The target is a cytochrome c from Cytophagales: MNRQTGAWIILVVFFLFACEGEKKKDRFGHLDYRTKIRLRQYLGEGKRLYEIHCANCHQADGAGLARLYPPLKNSDYLLANRQEVICGMRHGQKGEIIVNGIMYNMEMPPIPSITDLEIAEIATYIYTEFADSVHIVTLNDVADIMKNCDTSAK

The starting binder is a 66-residue minibinder: QDDDYDLYILQYYYDIIRQAQKNLQEYLDKIDDDDDDDDDVQYLYDLLLILQDLLDYYKYQIKKYQ

Backbone model:
């Protein structure tokens, strides 16, 4: 009995070490050097800013909260409404939206004193982590979007 | 008491390094359209990497107080 129990423990421990020895795949290894550096900054600081400004409502995993706060993870609205999402960080968002077939009407406040670079970092994080889209939302992209934000719907 | 002072100092240096990173990234975004393949530009990307390493270090240290 003790020898059979010890053999099982050794096998489980060996299996765990073998799994941990598996080589980690670099998710971004196909990108060039300069793009990897920019993406590291955008995701690293974007995650920090998401935790500060967004996660209390949208949750750390982007799942949202019931019918109050829409999900960002697997969100059809997020994918279809990039300009409105980005504008909403500067100006807030009011009015009804439909996300994955569910209506949401809770006001989202603007993020105070946020810069275009910080919006770009949050957006890069959100789309990369919650929409499986490895794509940098650049400072220039945000600056261009900010020229055309519709603030009349407030 | 000592934790409050240490956290303040960590946050102070984080903010300085973060502002330097923001300034550098804004500069690089301006010149990438007009001035590529310069060795000086490559040096600035290497500096971005160093700044991000420093920011990651300070974020890790700050989390110990939370």
């Amino acid at each position: 009995m003790n020898r059979q129990t010890g053999a099982w423990i050794i096998l489980v421990v060996f299996f765990l070490f073998a799994c941990e020895g598996e080589k980690k795949k670099d998710r971004f290894g196909h990108l060039d050097y300069r793009t990897k550096i920019r993406l590291r900054q955008y995701l690293g600081e974007g995650k920090r800013l998401y935790e500060i400004h967004c996660a209390n409502c949208h949750q750390a995993d982007g799942a949202g909260l019931a019918r109050l706060y829409p999900p960002l993870k697997n969100s059809d609205y997020l994918l279809a409404n990039r300009q409105e999402v980005i504008c909403g960080m500067r100006h807030g968002q009011k009015g009804e939206i439909i996300v994955n077939g569910i209506m949401y009407n809770m006001e989202m406040p603007p993020i105070p004193s946020i810069t275009d670079l910080e919006i770009a970092e949050i957006a890069t994080y959100i789309y990369t982590e919650f929409a499986d889209s490895v794509h940098i939302v650049t400072l220039n992209d945000v600056a261009d979007i900010m020229k055309n934000c519709d603030t009349s719907a407030k | 008491q000592d934790d409050d002072y240490d956290l303040y100092i960590l946050q102070y240096y984080y903010d300085i390094i973060r502002q330097a990173q923001k300034n550098l990234q804004e500069y690089l975004d301006k010149i990438d359209d007009d001035d590529d393949d310069d060795d000086d530009v490559q040096y600035l990307y290497d500096l971005l990497l160093i700044l991000q390493d420093l920011l990651d270090y300070y974020k890790y240290q700050i989390k110990k107080y939370q």

Two binder helices lie across a mostly helical site. The target offers a small hydrophobic foothold at Y33 and I37, surrounded by basic R34, R38 and R40 and polar Q41. Farther along sit E45 and R48, with L117, E118, E121 and L139 to one side. The structures here are computed, and every effect on binding is a prediction drawn from them, not a measurement.

Binder L49, on the second helix, rests against target I37. Does L49I bring about stronger binding than the starting design? No, predicted binding is about the same. Isoleucine keeps the contact, as might be expected of a similarly sized hydrocarbon, although binder D46 loses its hydrogen bond to target Y33 and binder Q25 leaves target Q41. The starting design remains the baseline, the design to beat.

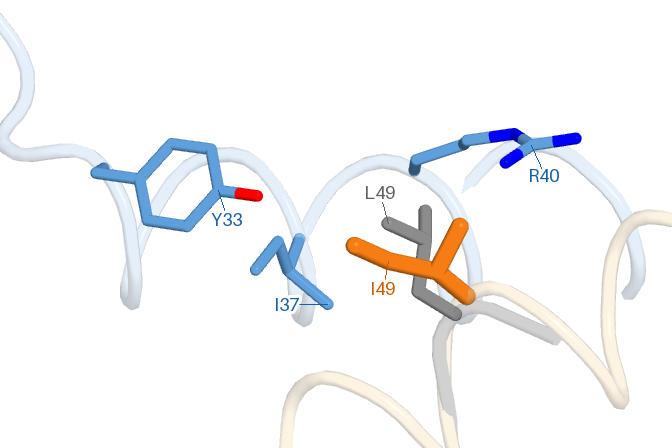
L49I beside target Y33, I37 and R40, with the old side chain gray, the new one orange and target residues blue. Here and below, any dashes link polar atoms that lie close in one sampled model; the text counts only contacts that most of the models share.

Binder K59 forms a salt bridge with target E45, hydrogen-bonds to the backbone of G44 and lies along R48. Does K59Q reduce affinity? Yes, predicted affinity falls sharply, and the variant has no reliable pose. Glutamine is shorter and neutral, so it probably cannot replace lysine's reach and charge.

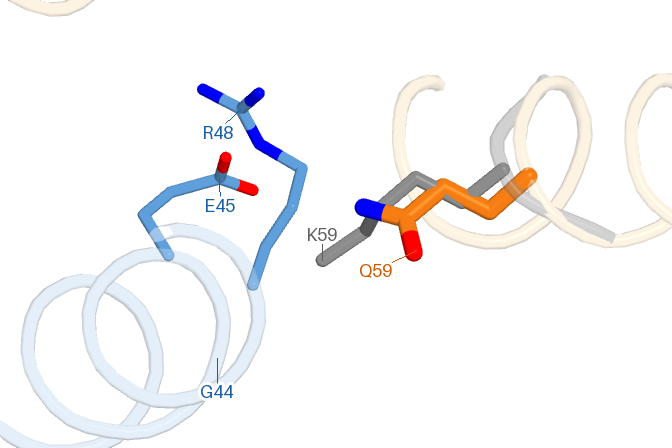
K59Q laid onto the baseline pose, near target G44, E45 and R48.

Back at binder L49 and its contact with target I37, is L49A worth synthesizing for tighter binding? Yes, the prediction improves. Alanine still touches I37, while binder V41 and the backbone of binder D38 now reach target R34. Since isoleucine made little difference, a smaller side chain may be what lets the helix settle. L49A joins the baseline.

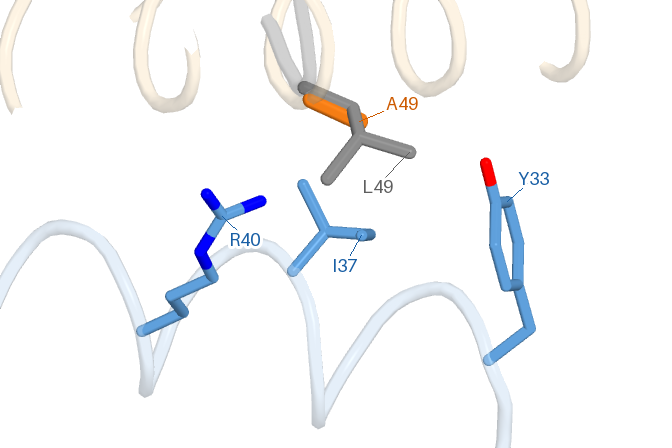
L49A with target Y33, I37 and R40.

Binder R18, on the first helix, pairs with target E121 and lies against E45, close to the like-charged R48. True or false: R18K changes binding very little. False; predicted binding deteriorates badly, with no dependable pose. The charge is unchanged, which suggests that arginine's length and broad hydrogen-bonding tip matter here.

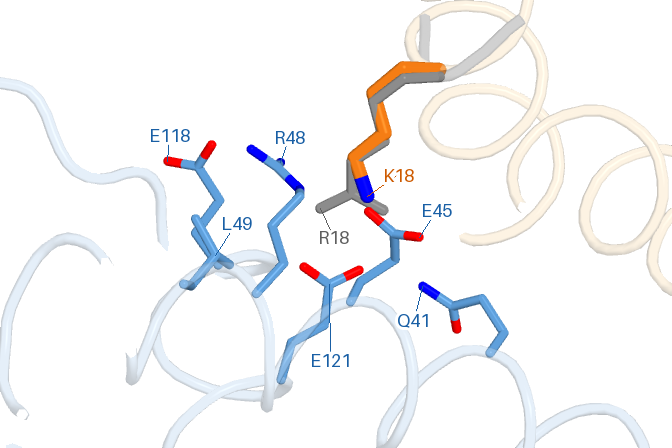
R18K among target Q41, E45, R48, L49, E118 and E121.

Binder Y14 hydrogen-bonds to target E45 and R48, binder L28 grazes target R38, and binder D38 holds target R34 through its backbone. How does Y14E/L28V/D38K affect recognition of the target? Predicted recognition suffers. Neither E14 nor V28 keeps a steady contact, though K38 retains the backbone bond. Binder R18 also trades target E121 for E45. Losing the tyrosine is a plausible cause, but these substitutions cannot be separated.

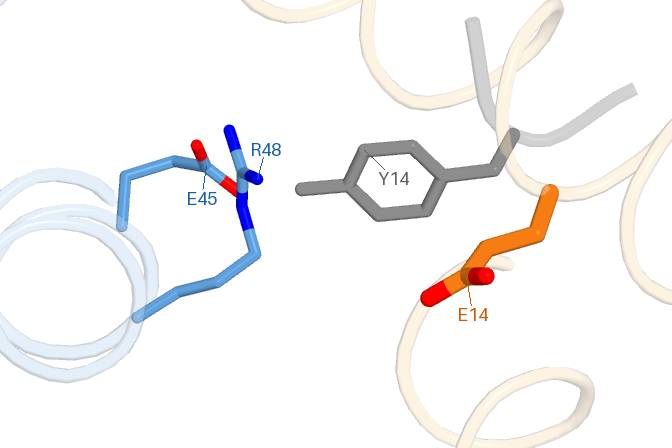
Y14E near target E45 and R48.

Binder L48 also leans on target I37. Does L48R strengthen binding? No, it is predicted to weaken greatly, and no convincing pose emerges. Target R34 and R38 are nearby, so the added positive charge is probably repelled.

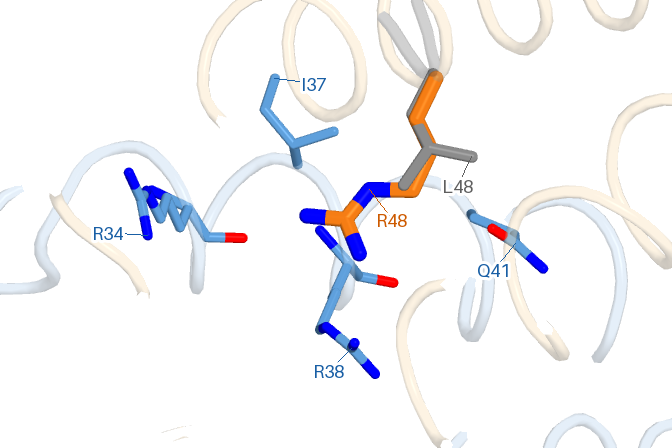
L48R laid onto the baseline pose, near target R34, I37, R38 and Q41.

Binder L28 makes only glancing contact with target R38. Does L28E lower affinity? Yes, by a wide predicted margin, leaving the pose uncertain. An acid beside an arginine looks attractive, and the contacts do not explain the loss.

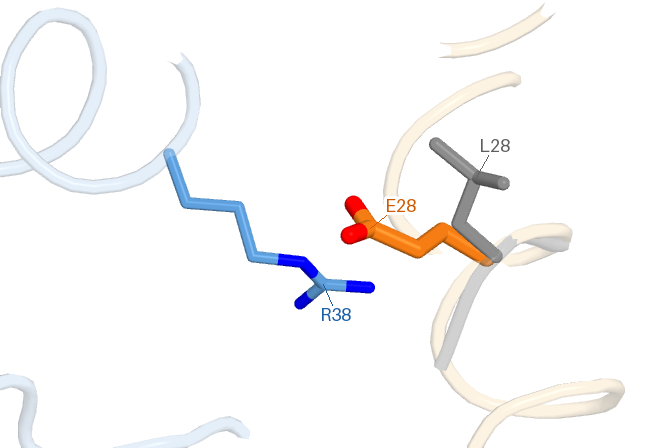
L28E laid onto the baseline pose, beside target R38.

Binder K22 lies on target L117 and pairs with E118, while binder Y14 engages target E45 and R48, and binder L48 covers target I37. Is Y14I/K22N/L48K worth making? No, it is expected to bind far worse, and it lacks a trustworthy pose. The variant removes a hydrogen-bonding ring and a salt-bridge partner, and again puts a positive charge at position 48. Any of these could contribute.

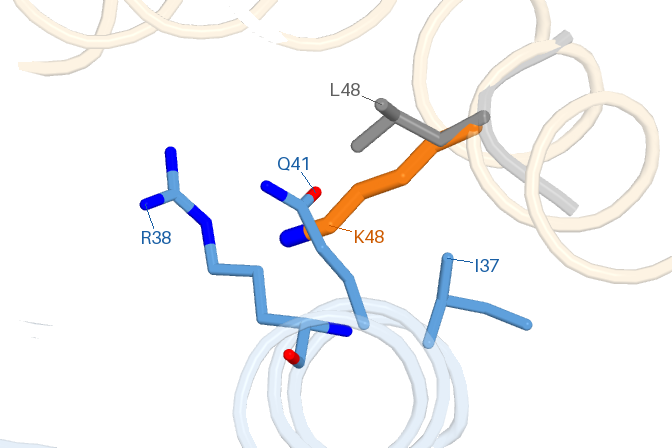
L48K laid onto the baseline pose, near target I37, R38 and Q41.

Binder Q21 touches target Q41, and binder Q25 touches target Q41, Y42 and L117. Binder Y45 spreads over target R34, I37 and R38, hydrogen-bonding to the last. True or false: Q21Y/Q25L/Y45L leaves binding much as it is. False; the prediction is far worse, with no settled pose. Replacing polar glutamines with greasier groups may hurt, as may losing the ring at position 45, but neither is tested alone.

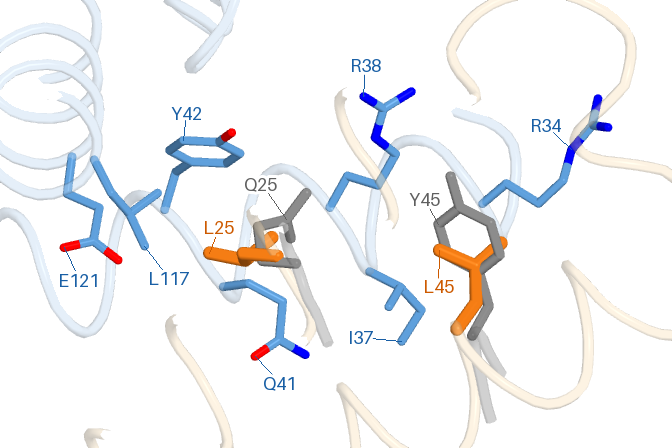
Y45L and Q25L with target R34, I37, R38, Q41, Y42, L117 and E121.

What does L48E, which replaces the binder leucine on target I37 with an acid, do to recognition? Predicted recognition improves. Glutamate keeps the I37 contact and adds target Q41, while binder Q25 gains hydrogen bonds to target R38, Q41 and Y42. In exchange, binder Y14 loosens its hold and binder K22 loses its salt bridge. Negative charge likely suits this basic neighborhood, the reverse of L48R, although E48 forms no salt bridge itself. The baseline is now L49A/L48E.

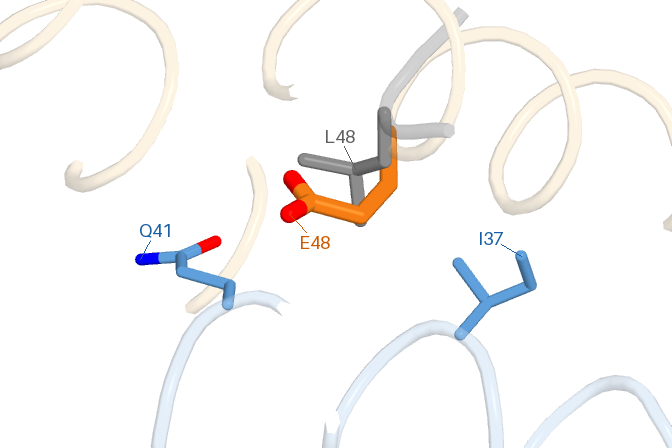
L48E against target I37 and Q41.

In this baseline, binder Y14 retains a hydrogen bond to target R48. Does Y14H give stronger binding? No, modeled binding is much weaker and the pose is unreliable. Histidine is also aromatic and polar, but it may be too short to stand in for tyrosine.

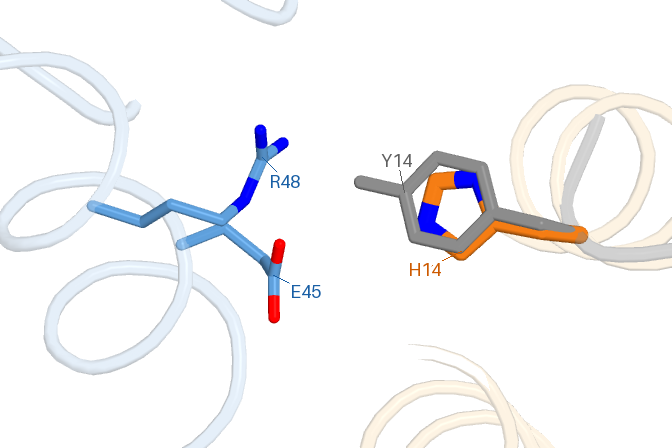
Y14H laid onto the baseline pose, near target E45 and R48.

Binder D29 forms a salt bridge with target R38 and hydrogen-bonds to the backbone of target L139 and N140. Does D29Q reduce affinity? Yes, the predicted drop is large, with no credible pose. Losing the charge and lengthening the side chain probably disrupts that network, at least in this sequence.

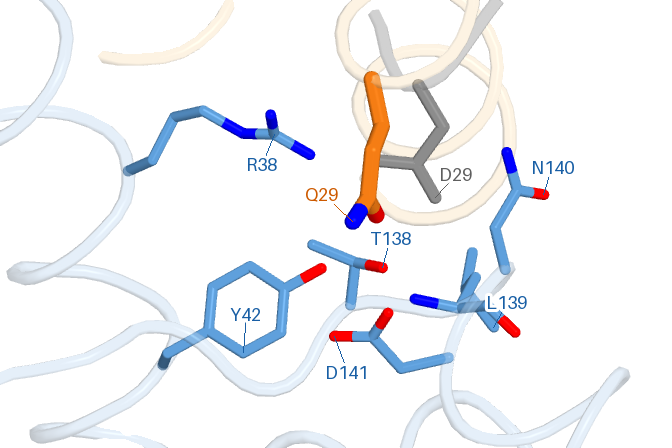
D29Q laid onto the baseline pose, near target R38, Y42, T138, L139, N140 and D141.

Binder R18 still pairs with target E121 and sits near R48. Is R18K worth synthesizing now that the baseline carries L48E? No, it is again predicted to bind far worse, without a firm pose. The repeat supports the idea that positive charge alone is not enough here.

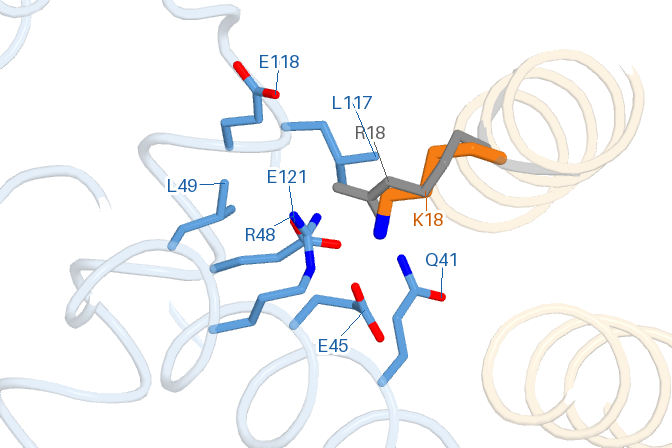
R18K laid onto the baseline pose, among target Q41, E45, R48, L49, L117, E118 and E121.

Binder D29 links target R38 to L139 and N140, binder Y45 lies on target R34 and R38, and binder E48 touches target I37 and Q41. True or false: D29Q/Y45W/E48L makes little difference. False; predicted binding improves. Q29 hydrogen-bonds to target R38 and rests against L139 and N140. W45 covers target I37 as well as both arginines, and the restored L48 stays on I37. Binder Y14 and K22 recover their lost contacts.

Tryptophan's broad face is a tempting explanation, but no variant isolates it. What is clear is that context matters, since D29Q alone fared badly. The baseline becomes L49A/D29Q/Y45W, with leucine back at position 48.

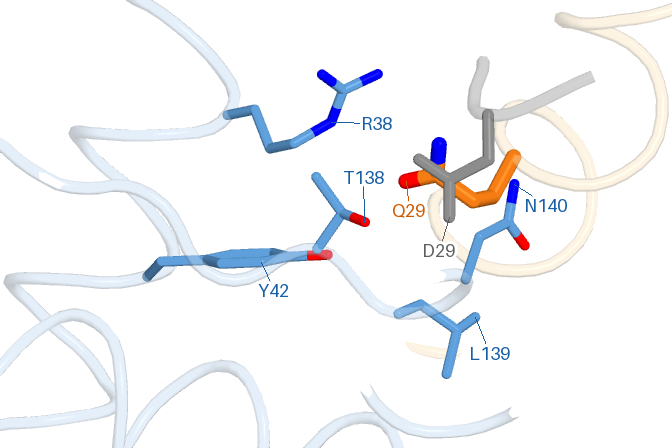
D29Q with target R38, Y42, T138, L139 and N140.

Binder L55 just brushes target E45. How does L55R affect recognition? It suffers heavily in the prediction, and no clear pose is found. Arginine might have paired with E45, but it could also crowd target R48 and binder K59. So faint an original contact leaves the cause open.

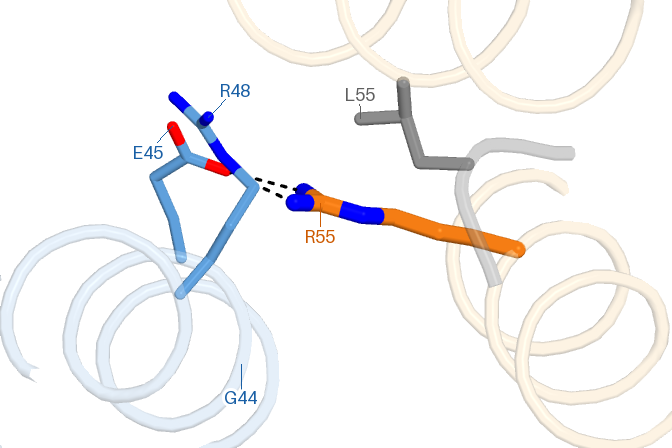
L55R near target G44, E45 and R48.

Binder Q21 sits against target Q41. Does Q21E tighten binding? No, predicted binding is far weaker. Glutamate keeps the Q41 contact but places a negative charge close to target E45 and E121, and binder Q52 loses its hydrogen bond to E45. With shape almost unchanged, repulsion is the likely reason.

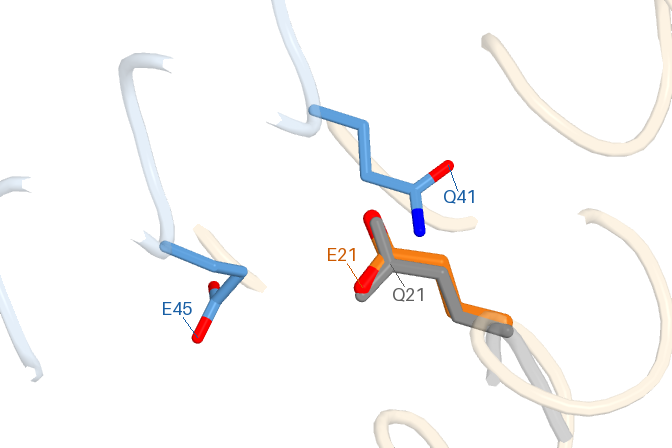
Q21E beside target Q41 and E45.

Binder Q25 hydrogen-bonds to target Q41 and also touches Y42 and L117. Does Q25S reduce affinity? No, it raises predicted affinity. Serine keeps only the hydrogen bond to Q41. Contacts alone do not explain the gain, though a short side chain may make that bond with less crowding and less flexibility to give up. Q25S enters the baseline.

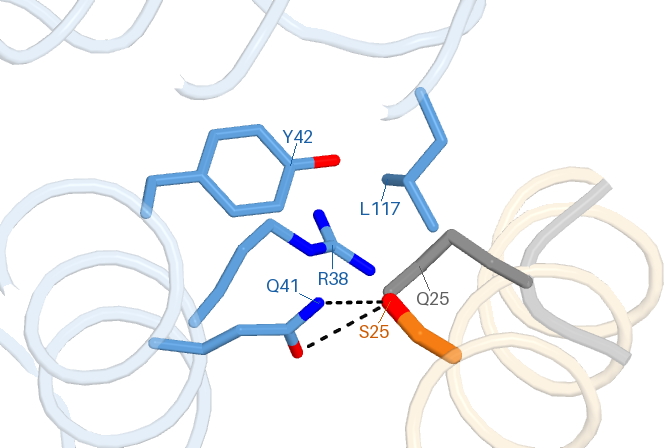
Q25S with target R38, Q41, Y42 and L117.

With binder L48 once more resting on target I37, is L48F worth making? No, it is expected to bind far worse. Phenylalanine touches both I37 and Q41 on the target, while binder Q29 loses target N140. Glutamate reached the same residues and helped, so the rigid ring's bulk may be the problem.

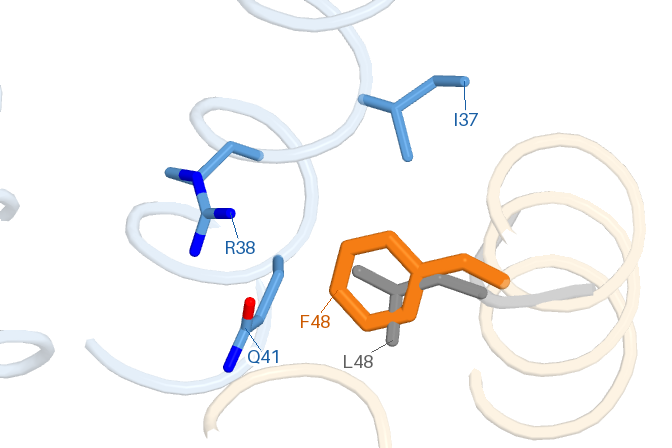
L48F against target I37, R38 and Q41.

The best design overall is Q25S/D29Q/Y45W/L49A, which has a confidently modeled interface and is predicted to bind far better than the start: QDDDYDLYILQYYYDIIRQAQKNLSEYLQKIDDDDDDDDDVQYLWDLLAILQDLLDYYKYQIKKYQ

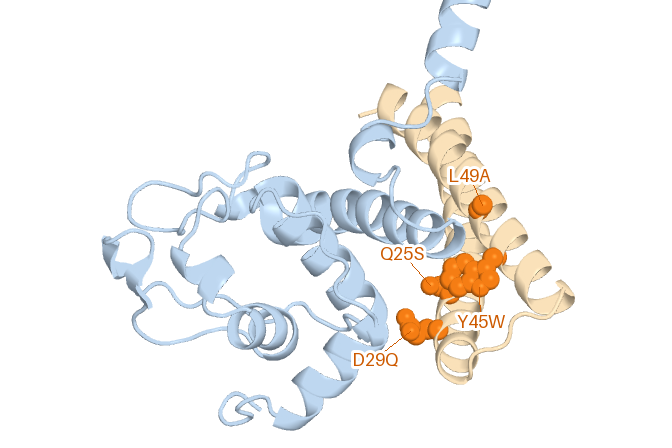
The final complex, with the target pale blue, the binder pale orange and side chains that differ from the start as orange spheres.

So what does this target want from a binder? Around target I37, the predictions favor a close fit without crowding: alanine at binder position 49, leucine or glutamate at 48, and a broad aromatic at 45 spanning target R34, I37 and R38. Tryptophan at 45 and glutamine at 29 are supported only together, alongside leucine at 48. Facing target Q41, they favor neutral polar groups, glutamine at binder position 21 and serine at 25.

Around target E45, R48 and E121, the predictions favor keeping binder Y14, R18 and K59, where even similar replacements fare badly. The final model also uses binder K22 against target E118, and binder D32, D37, D53 and D56 against the target's arginines, though none of these is tested alone. They argue against positive charge or a bulky ring at binder position 48, an acid at 21, and charged replacements for L28 and L55, however lightly those leucines touch the target.